User: My target is a DUF4143 domain-containing protein from bacteria, possibly just one domain of it: MMTCLAYCQERAKEFSCARQLVITLSDEEHCELDVFMLIDNQLALCIECKSGEYRQDIDRYVSLRKRLGLTGKKLVMCVAGLSDEHARGLTAMYDLTFVSEQGLLPHLRTLF

My starting design is a 64-residue minibinder: NILDVIRFRLKSGNTVLLIKTKRGYSLALWDKRKDRIVRRRKLGKGISEKRAVIAAIKFIAEVQ

Modelled complex:
């Protein structure tokens, strides 16, 4: 995580970051986010890292993405142990971005 | 009077509220220790929710 934050911060003219947020929508469901970044006052990027079961959470994160007005590339589920091929399949299936641990930084590079 | 609220629980335990009313969006910082709102900010009339969320993250970064 620190490498990804450092990468984004180095490339930003202005950088704002909140770590370890819990976001509750009016429907009483809540989502944990490891990182919420704002880059140059316009690029908003949400990252949640999962080390265990994630499939039950997907619909909540899709709802959060839509509520926050983010495109699918801007809300990232980084799942430990996920293969790149499986991540691509999930990303194609859901309007979120799924990455392996190794895929997180390459994905962030595509956003600049 | 409040139409909707998005709550951002911070690492400190404090909460930032993004509040939608008929008049637009506003931000509030709830201080857990004091059990009261300690800072408020009204956002410009007619701004979109997307811009209001951006403002919320800047506000969080200032107070975190």
């Amino acid at each position: 995580m620190m490498t990804c934050l450092a990468y984004c911060q180095e490339r930003a003219k202005e950088f704002s970051c909140a770590r370890q947020l819990v976001i509750t929508l009016s429907d009483e469901e809540h989502c944990e986010l490891d990182v919420f970044m704002l880059i140059d006052n316009q690029l908003a990027l949400c990252i949640e890292c999962k080390s265990g079961e994630y499939r039950q959470d997907i619909d909540r994160y899709v709802s959060l993405r839509k509520r926050l007005g983010l495109t699918g590339k801007k809300l990232v589920m980084c799942v430990a142990g996920l293969s790149d091929e499986h991540a691509r399949g999930l990303t194609a299936m859901y309007d979120l971005t799924f990455v392996s641990e190794q895929g997180l930084l390459p994905h962030l590079r595509t956003l600049f | 009077n409040i139409l909707d609220v998005i709550r951002f629980r911070l690492k400190s335990g404090n909460t930032v509220l993004l509040i939608k009313t008929k008049r637009g969006y506003s931000l509030a910082l709830w201080d857990k220790r004091k059990d009261r709102i300690v800072r408020r900010r009204k956002l410009g009339k007619g701004i979109s929710e997307k811009r209001a969320v951006i403002a919320a993250i800047k506000f969080i970064a200032e107070v975190q």

How does it sit on the target?

Reply: All structures and binding changes here are computed, not measured in the lab. The binder's first strand pairs with a target strand, Arg7 and Arg9 making backbone hydrogen bonds to target Thr24 and Val22. Binder Phe8 rests on target Ile23, and Asp4 forms a salt bridge with target Arg67. The binder's helix lies alongside, setting Val53, Ile54 and Ile57 against the target's hydrophobic Leu68, Leu38 and Phe36. Each candidate carries mutations in the binder and is compared with the template, the best design so far.

User: Any binding penalty from Phe8 to Tyr?

Reply: Yes, a large predicted penalty. This strand residue still meets target Ile23, though binder Glu49 stops packing against target Arg67. Tyrosine adds a hydroxyl, which is probably costly to bury in such hydrophobic surroundings.

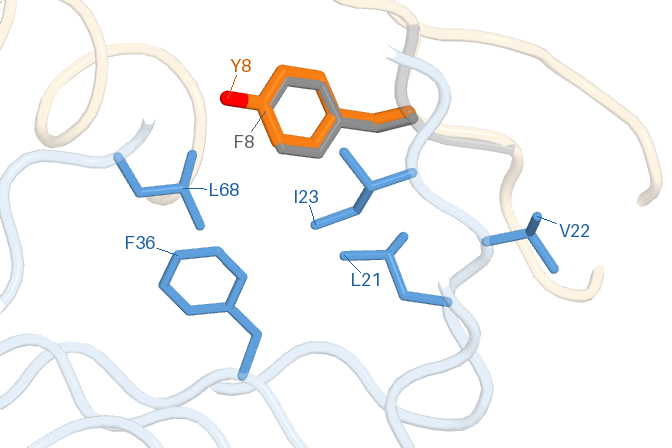
Phe8 to Tyr near target Ile23, Phe36 and Leu68, with the old side chain gray, the new one orange and target residues blue. Here and below, any dashes link polar atoms that lie close in one sampled model; the text counts only contacts that most of the models share.

User: With Asp4 to Glu, Val5 to Ser and Ile57 to Trp, does the binder hold on as well as before?

Reply: No, it is predicted to hold on less well. On the helix, Trp57 reaches beyond target Phe36 to Leu21, Cys46 and Leu68. On the strand, Glu4 keeps the salt bridge but loses a hydrogen bond to target Ser26, and Ser5 remains peripheral. The bulky ring may displace the strand, but no single mutation can be blamed.

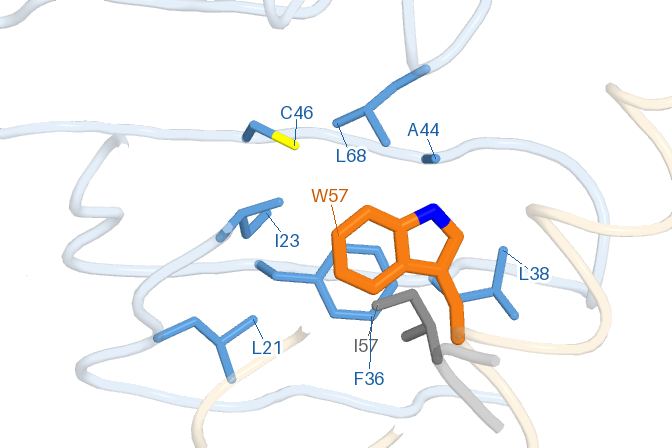
Ile57 to Trp among target Leu21, Phe36, Cys46 and Leu68.

User: I'm deciding whether to order Phe8 to Met. Does it bind better or worse than the template?

Reply: Neither, predicted binding is about the same, so the template stays. Met8 only grazes target Val22 and Ile23, while binder Val53 gains contact with target Phe36. A flexible, sizeable hydrophobic side chain seems an adequate substitute for the ring.

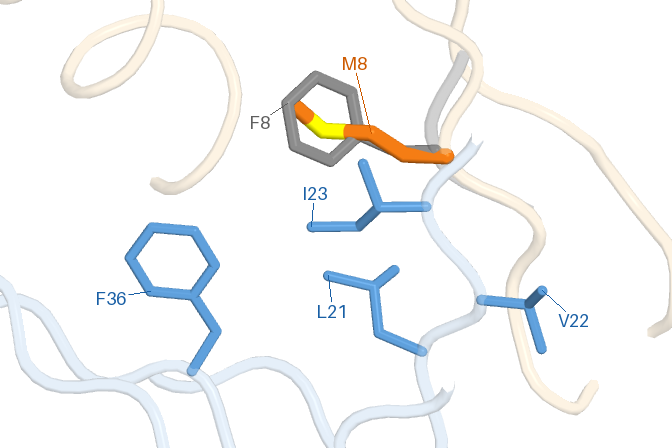
Phe8 to Met beside target Val22, Ile23 and Phe36.

User: Does Ile57 to Asn disrupt association with the target?

Reply: Yes, predicted association is severely disrupted. Ile57 lies against target Phe36, whereas the candidate cannot be placed reliably, so its contacts are unknown. A polar amide probably suits this hydrophobic patch poorly.

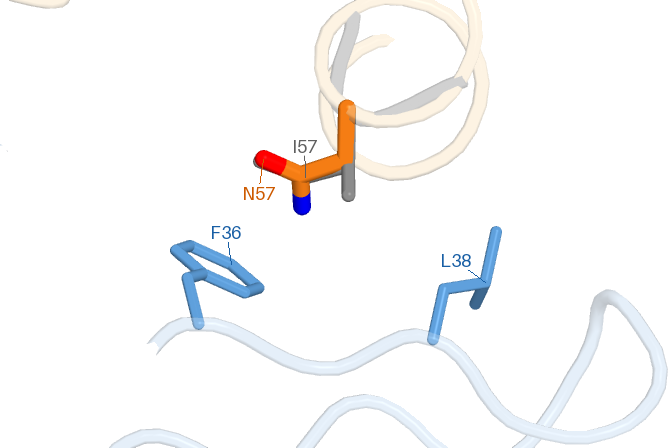
Ile57 to Asn, overlaid on the template's pose, near target Phe36 and Leu38.

User: Is the candidate with Arg7 to Tyr, Ala61 to Leu and Gln64 to Asp worth pursuing for binding?

Reply: No, it is expected to bind far worse. Tyr7 keeps the backbone bond to target Thr24 and adds packing there, and Leu61 on the helix still meets target Ser16. At the binder's tail, Asp64 gives up glutamine's contact with target Ala18. That loss or crowding at position 61 may matter, but the contacts do not clearly explain so large a drop.

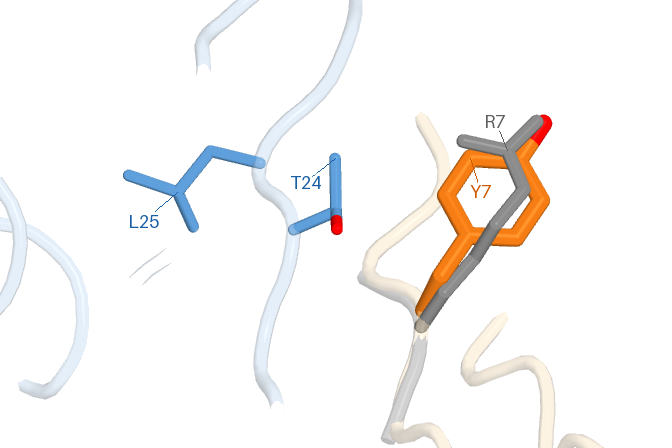
Arg7 to Tyr beside target Thr24 and Leu25.

User: State how Lys11 to Pro alters the interaction.

Reply: The modelled interaction is enhanced, and this candidate becomes the template. In the loop after the first strand, proline loses lysine's hydrogen bond to target Gln20 but still leans against it. Elsewhere some packing is lost, while binder Phe8 gains target Phe36, Ile57 gains target Leu38, and Lys58 hydrogen bonds to target Asn41. A stiffer loop may help seat this design's hydrophobic residues.

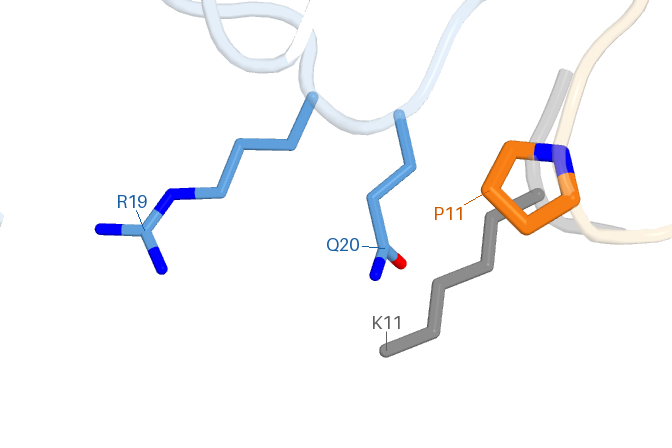
Lys11 to Pro beside target Arg19 and Gln20.

User: Is there a binding penalty from Ala61 to Met?

Reply: Yes, a penalty is predicted. This helix position trades target Ser16 for Cys17, while binder Phe8 loses target Phe36 and binder Ile60 loses target Ala18. The longer side chain may wedge the helix away.

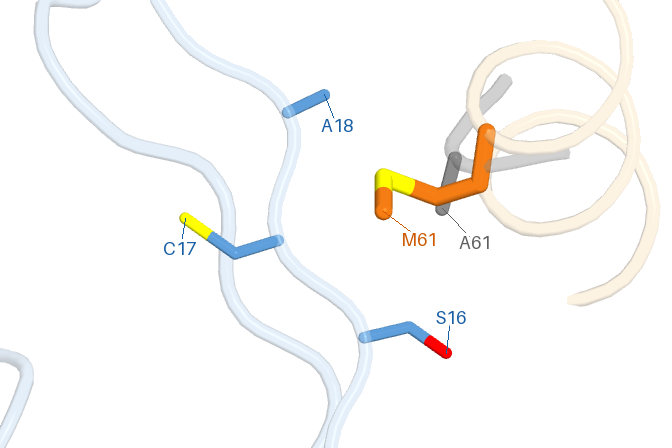
Ala61 to Met near target Ser16, Cys17 and Ala18.

User: With Pro11 in place, does a Phe8 to Tyr candidate still hold on as well?

Reply: No, its computed hold is far weaker. Phe8 now touches target Ile23, Phe36 and Leu68, and tyrosine keeps only the first. The same result on two templates suggests that this pocket does not tolerate the hydroxyl.

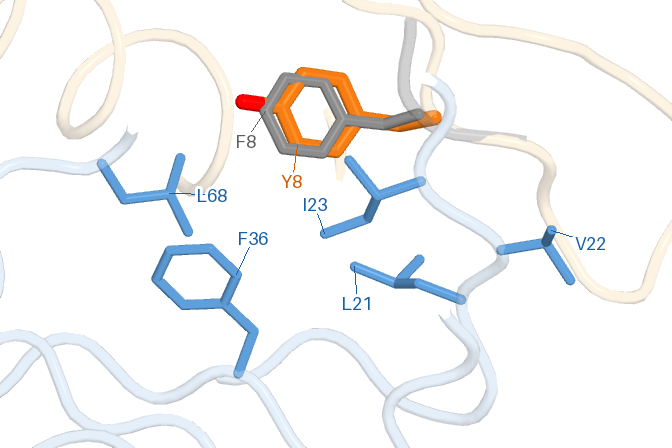
Phe8 to Tyr among target Leu21, Ile23, Phe36 and Leu68.

User: I'm considering ordering Glu49 to His. Better or worse than the template?

Reply: Better; predicted binding improves, and His49 is carried forward. Near the start of the helix, Glu49 only brushes target Arg67, whereas histidine hydrogen bonds to that residue's backbone. Unlike glutamate, histidine can donate a hydrogen bond to a carbonyl, which may anchor this end of the helix.

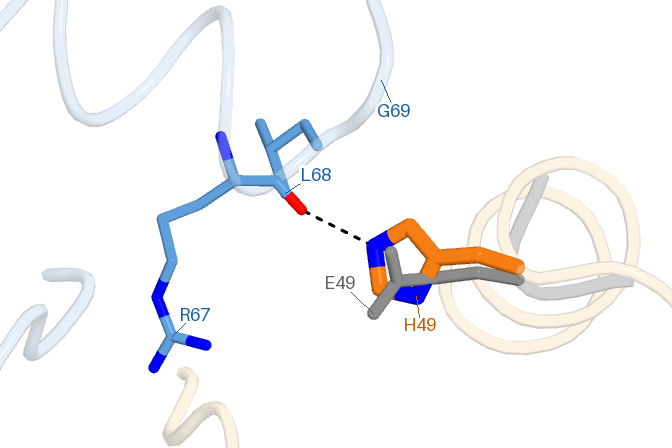
Glu49 to His beside target Arg67, Leu68 and Gly69.

User: Does Lys58 to Arg disrupt association?

Reply: No, modelled association is essentially unaffected, and the template keeps lysine. Both long, positive side chains extend from the helix to lie against target Leu38 and hydrogen bond to target Asn41.

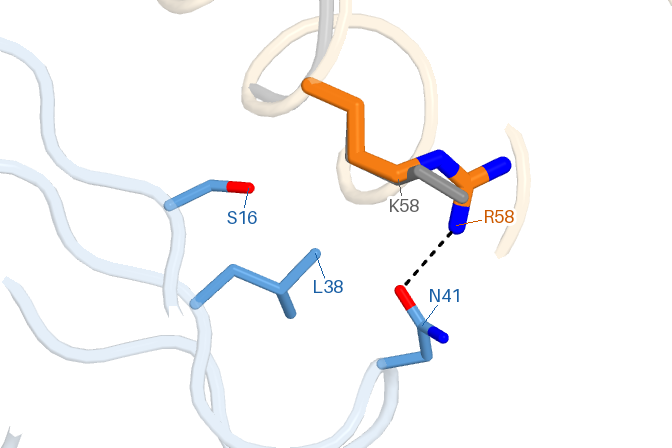
Lys58 to Arg near target Leu38 and Asn41.

User: Is combining His49 to Glu, Lys50 to Thr and Ile57 to Met worth pursuing?

Reply: No, these helix mutations are predicted to weaken binding. Glu49 swaps the bond to target Arg67's backbone for a salt bridge, Thr50 stays marginal, and Met57 keeps isoleucine's partners while adding target Met37. Hydrogen bonds to target Asn41 also disappear. Undoing His49 probably contributes, given its benefit alone.

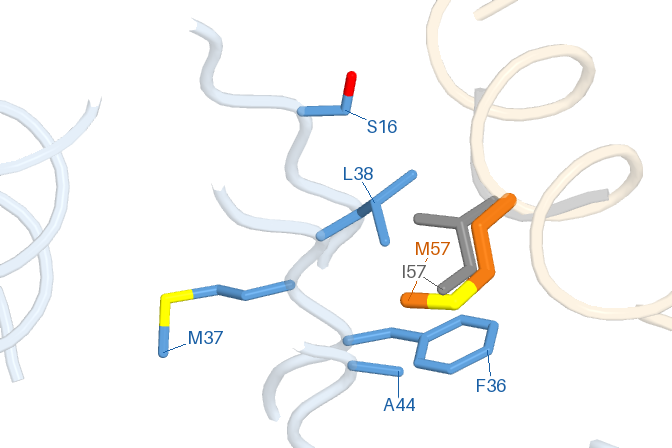
Ile57 to Met among target Phe36, Met37, Leu38 and Ala44.

User: State how Val5 to Glu, Leu10 to Met and Lys58 to Pro together alter the interaction.

Reply: The predicted interaction is enhanced, and all three enter the template. On the strand, Glu5 keeps valine's backbone hydrogen bond to target Arg67, and Met10, like leucine, hardly reaches the target. Pro58 stays against target Leu38 but loses the bond to target Asn41. New packing joins binder Arg7, Ile57 and Gln64 to target Thr24, Ser16 and Arg19, respectively. Proline can bend a helix and might adjust the fit, but its effect is not isolated.

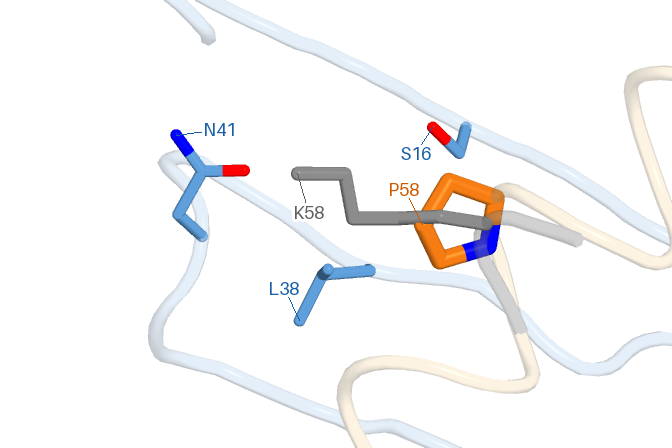
Lys58 to Pro near target Ser16, Leu38 and Asn41.

User: Any penalty from Phe8 to Ala, Pro58 to Val and Gln64 to Phe?

Reply: Yes, computed binding falls. Ala8 loses the ring's packing against target Ile23, Phe36 and Leu68, and Val58 only skims target Leu38. Phe64 touches target Ala18 and Arg19 but lacks glutamine's hydrogen bond to the latter's backbone. The emptied pocket is a plausible cause, though each mutation gives something up.

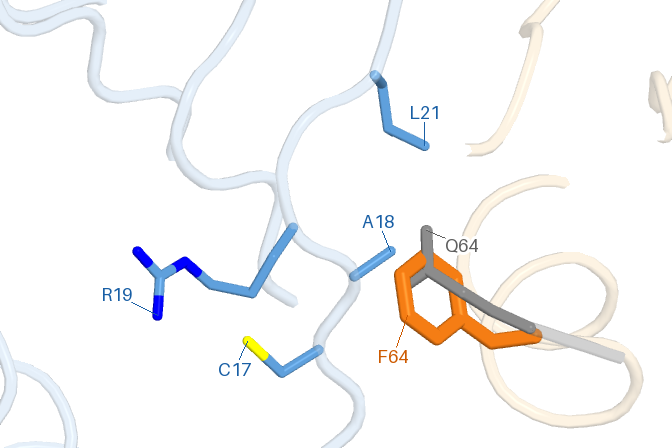
Gln64 to Phe near target Ala18, Arg19 and Leu21.

User: Does the binder hold on as well with Pro11 to Lys?

Reply: Yes, about as well in the prediction, although lysine makes only glancing contact with target Gln20, where proline sits snugly. The template keeps Pro11, but its earlier advantage apparently depends on the surrounding sequence.

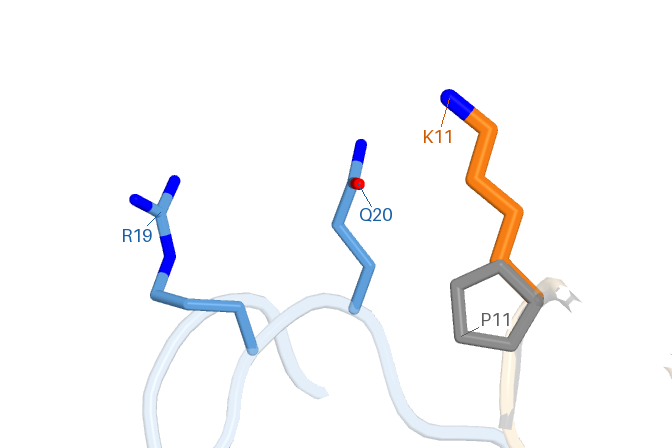
Pro11 to Lys beside target Arg19 and Gln20.

User: I might order Pro11 to Leu with Pro58 to Tyr and Ala61 to Tyr. Does that bind better or worse?

Reply: Worse; predicted binding drops sharply. Leu11 still meets target Gln20, but Tyr58 loses close contact with target Leu38, and Tyr61 presses on target Ser16 and Cys17. Binder Ile57 loses target Ser16, Met37 and Ala44, suggesting that the two large rings prop the helix off the surface.

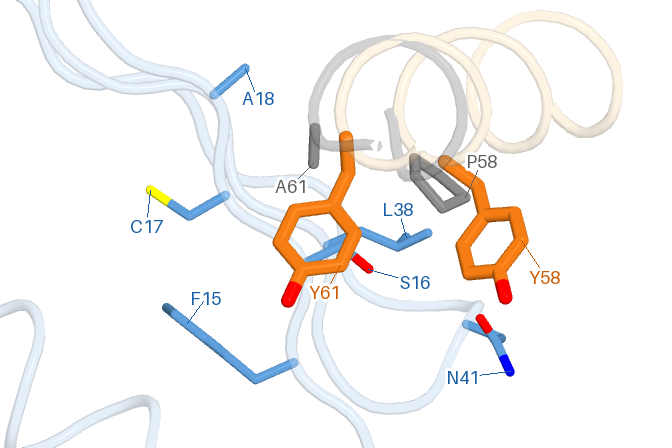
Ala61 to Tyr and Pro58 to Tyr near target Ser16, Cys17, Leu38 and Asn41.

User: Do Glu5 to Val, Arg9 to His and Arg51 to Ala disrupt association?

Reply: No, association is expected to be about the same, and the template stands. Val5 and His9 preserve the backbone bonds to target Arg67 and Val22, which need no particular side chain. His9 adds a hydrogen bond to target Thr24, and Ala51 on the helix gives up only a faint contact with target Asn41.

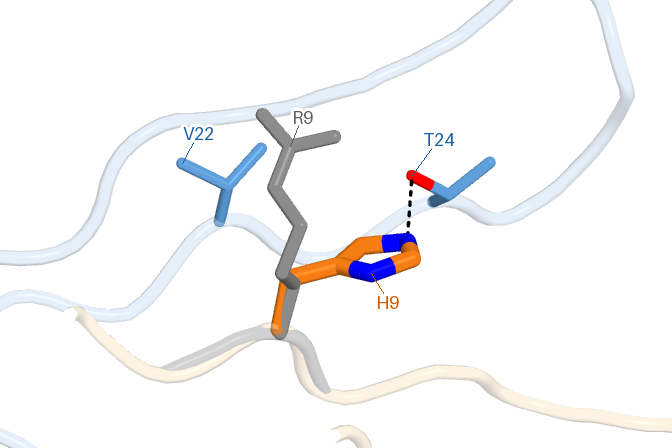
Arg9 to His beside target Val22 and Thr24.

User: Is Glu5 to Gln worth pursuing?

Reply: Not for binding, which is predicted to be unchanged, so Glu5 stays. The backbone bond to target Arg67 persists without the negative charge. This hints that the earlier triple mutation owes more to Met10 or Pro58.

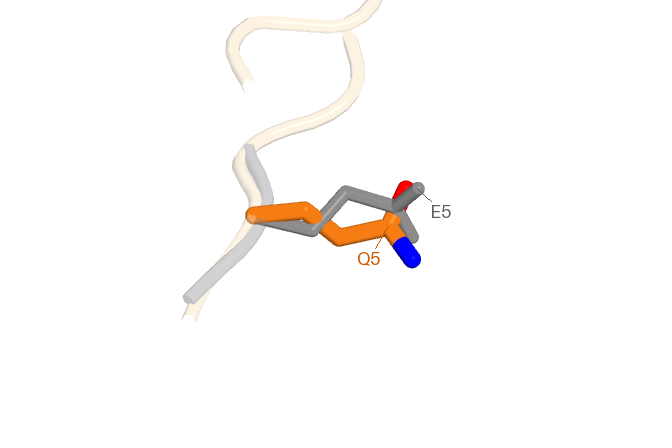
Glu5 to Gln, with no target residue close enough to be drawn.

User: State how Ile6 to Leu, Phe8 to Val and Gln64 to Met alter the interaction.

Reply: The modelled interaction is diminished. On the strand, Leu6 shifts from target Arg67 to Ile23 and Leu68, while Val8 touches target Leu21 and Ile23 but no longer Phe36 or Leu68. Met64 meets target Ala18 instead of bonding to Arg19, and binder Asp4 loses its salt bridge. Valine may be too short for the pocket, though the other losses could matter too.

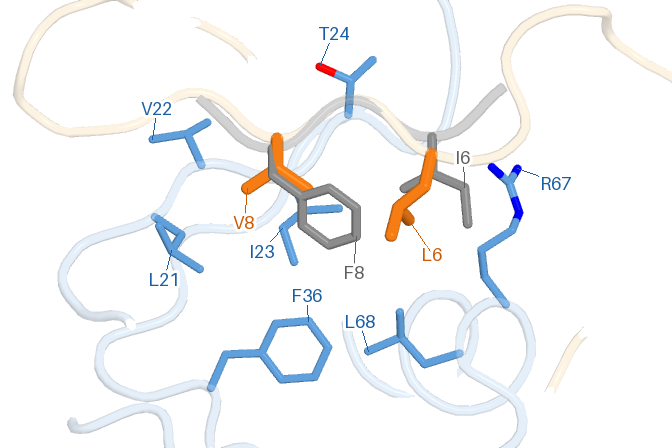
Phe8 to Val and Ile6 to Leu among target Ile23, Phe36, Arg67 and Leu68.

User: Any binding penalty from Arg9 to Val?

Reply: None is predicted, and no bonus either, so the template is unchanged. Valine suits a strand and keeps both the backbone pairing and the packing with target Val22, so arginine's charge appears dispensable.

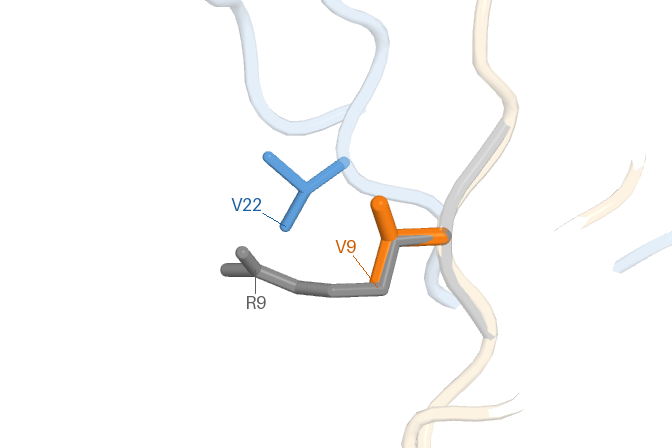
Arg9 to Val beside target Val22.

User: Which design is best overall?

Reply: The one carrying Val5 to Glu, Leu10 to Met, Lys11 to Pro, Glu49 to His and Lys58 to Pro. It is predicted to bind far better than the start, with a confidently modelled interface.

Its sequence is: NILDEIRFRMPSGNTVLLIKTKRGYSLALWDKRKDRIVRRRKLGKGISHKRAVIAAIPFIAEVQ

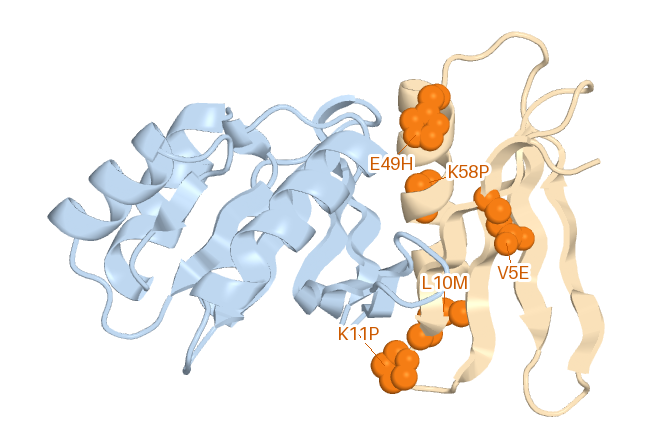
The final complex, with the target pale blue, the binder pale orange and side chains that differ from the start as orange spheres.

User: What does this target want from a binder?

Reply: The predictions favor a strand paired with target Val22 and Thr24, beside a helix covering target Phe36, Leu38 and Leu68. The pairing runs through the backbone of binder positions 7 and 9, and side chains at 5 and 9 can vary.

The hydrophobic center is more selective. Binder position 8 favors a large nonpolar side chain, Phe or, on the starting design, Met. Tyr is strongly disfavored, and Ala and Val appear only in combinations predicted to bind worse. Position 57 favors Ile, supported by Val53, Ile54 and Ile60, and polar Asn is the clearest thing to avoid there. Trp and Met add contacts at 57, yet their candidates rank lower, so more contact need not mean a better design.

At the edges, the predictions favor His49 bonding to the backbone of target Arg67, and a small Ala61 facing target Ser16. Gln64 bonds to the backbone of target Arg19 and seems worth keeping, though it is never changed alone. Pro11 helps in one setting and is neutral in another, while Pro58 is favored only as part of a combination. Above all, they favor keeping polar groups out of the center and extra bulk away from position 61.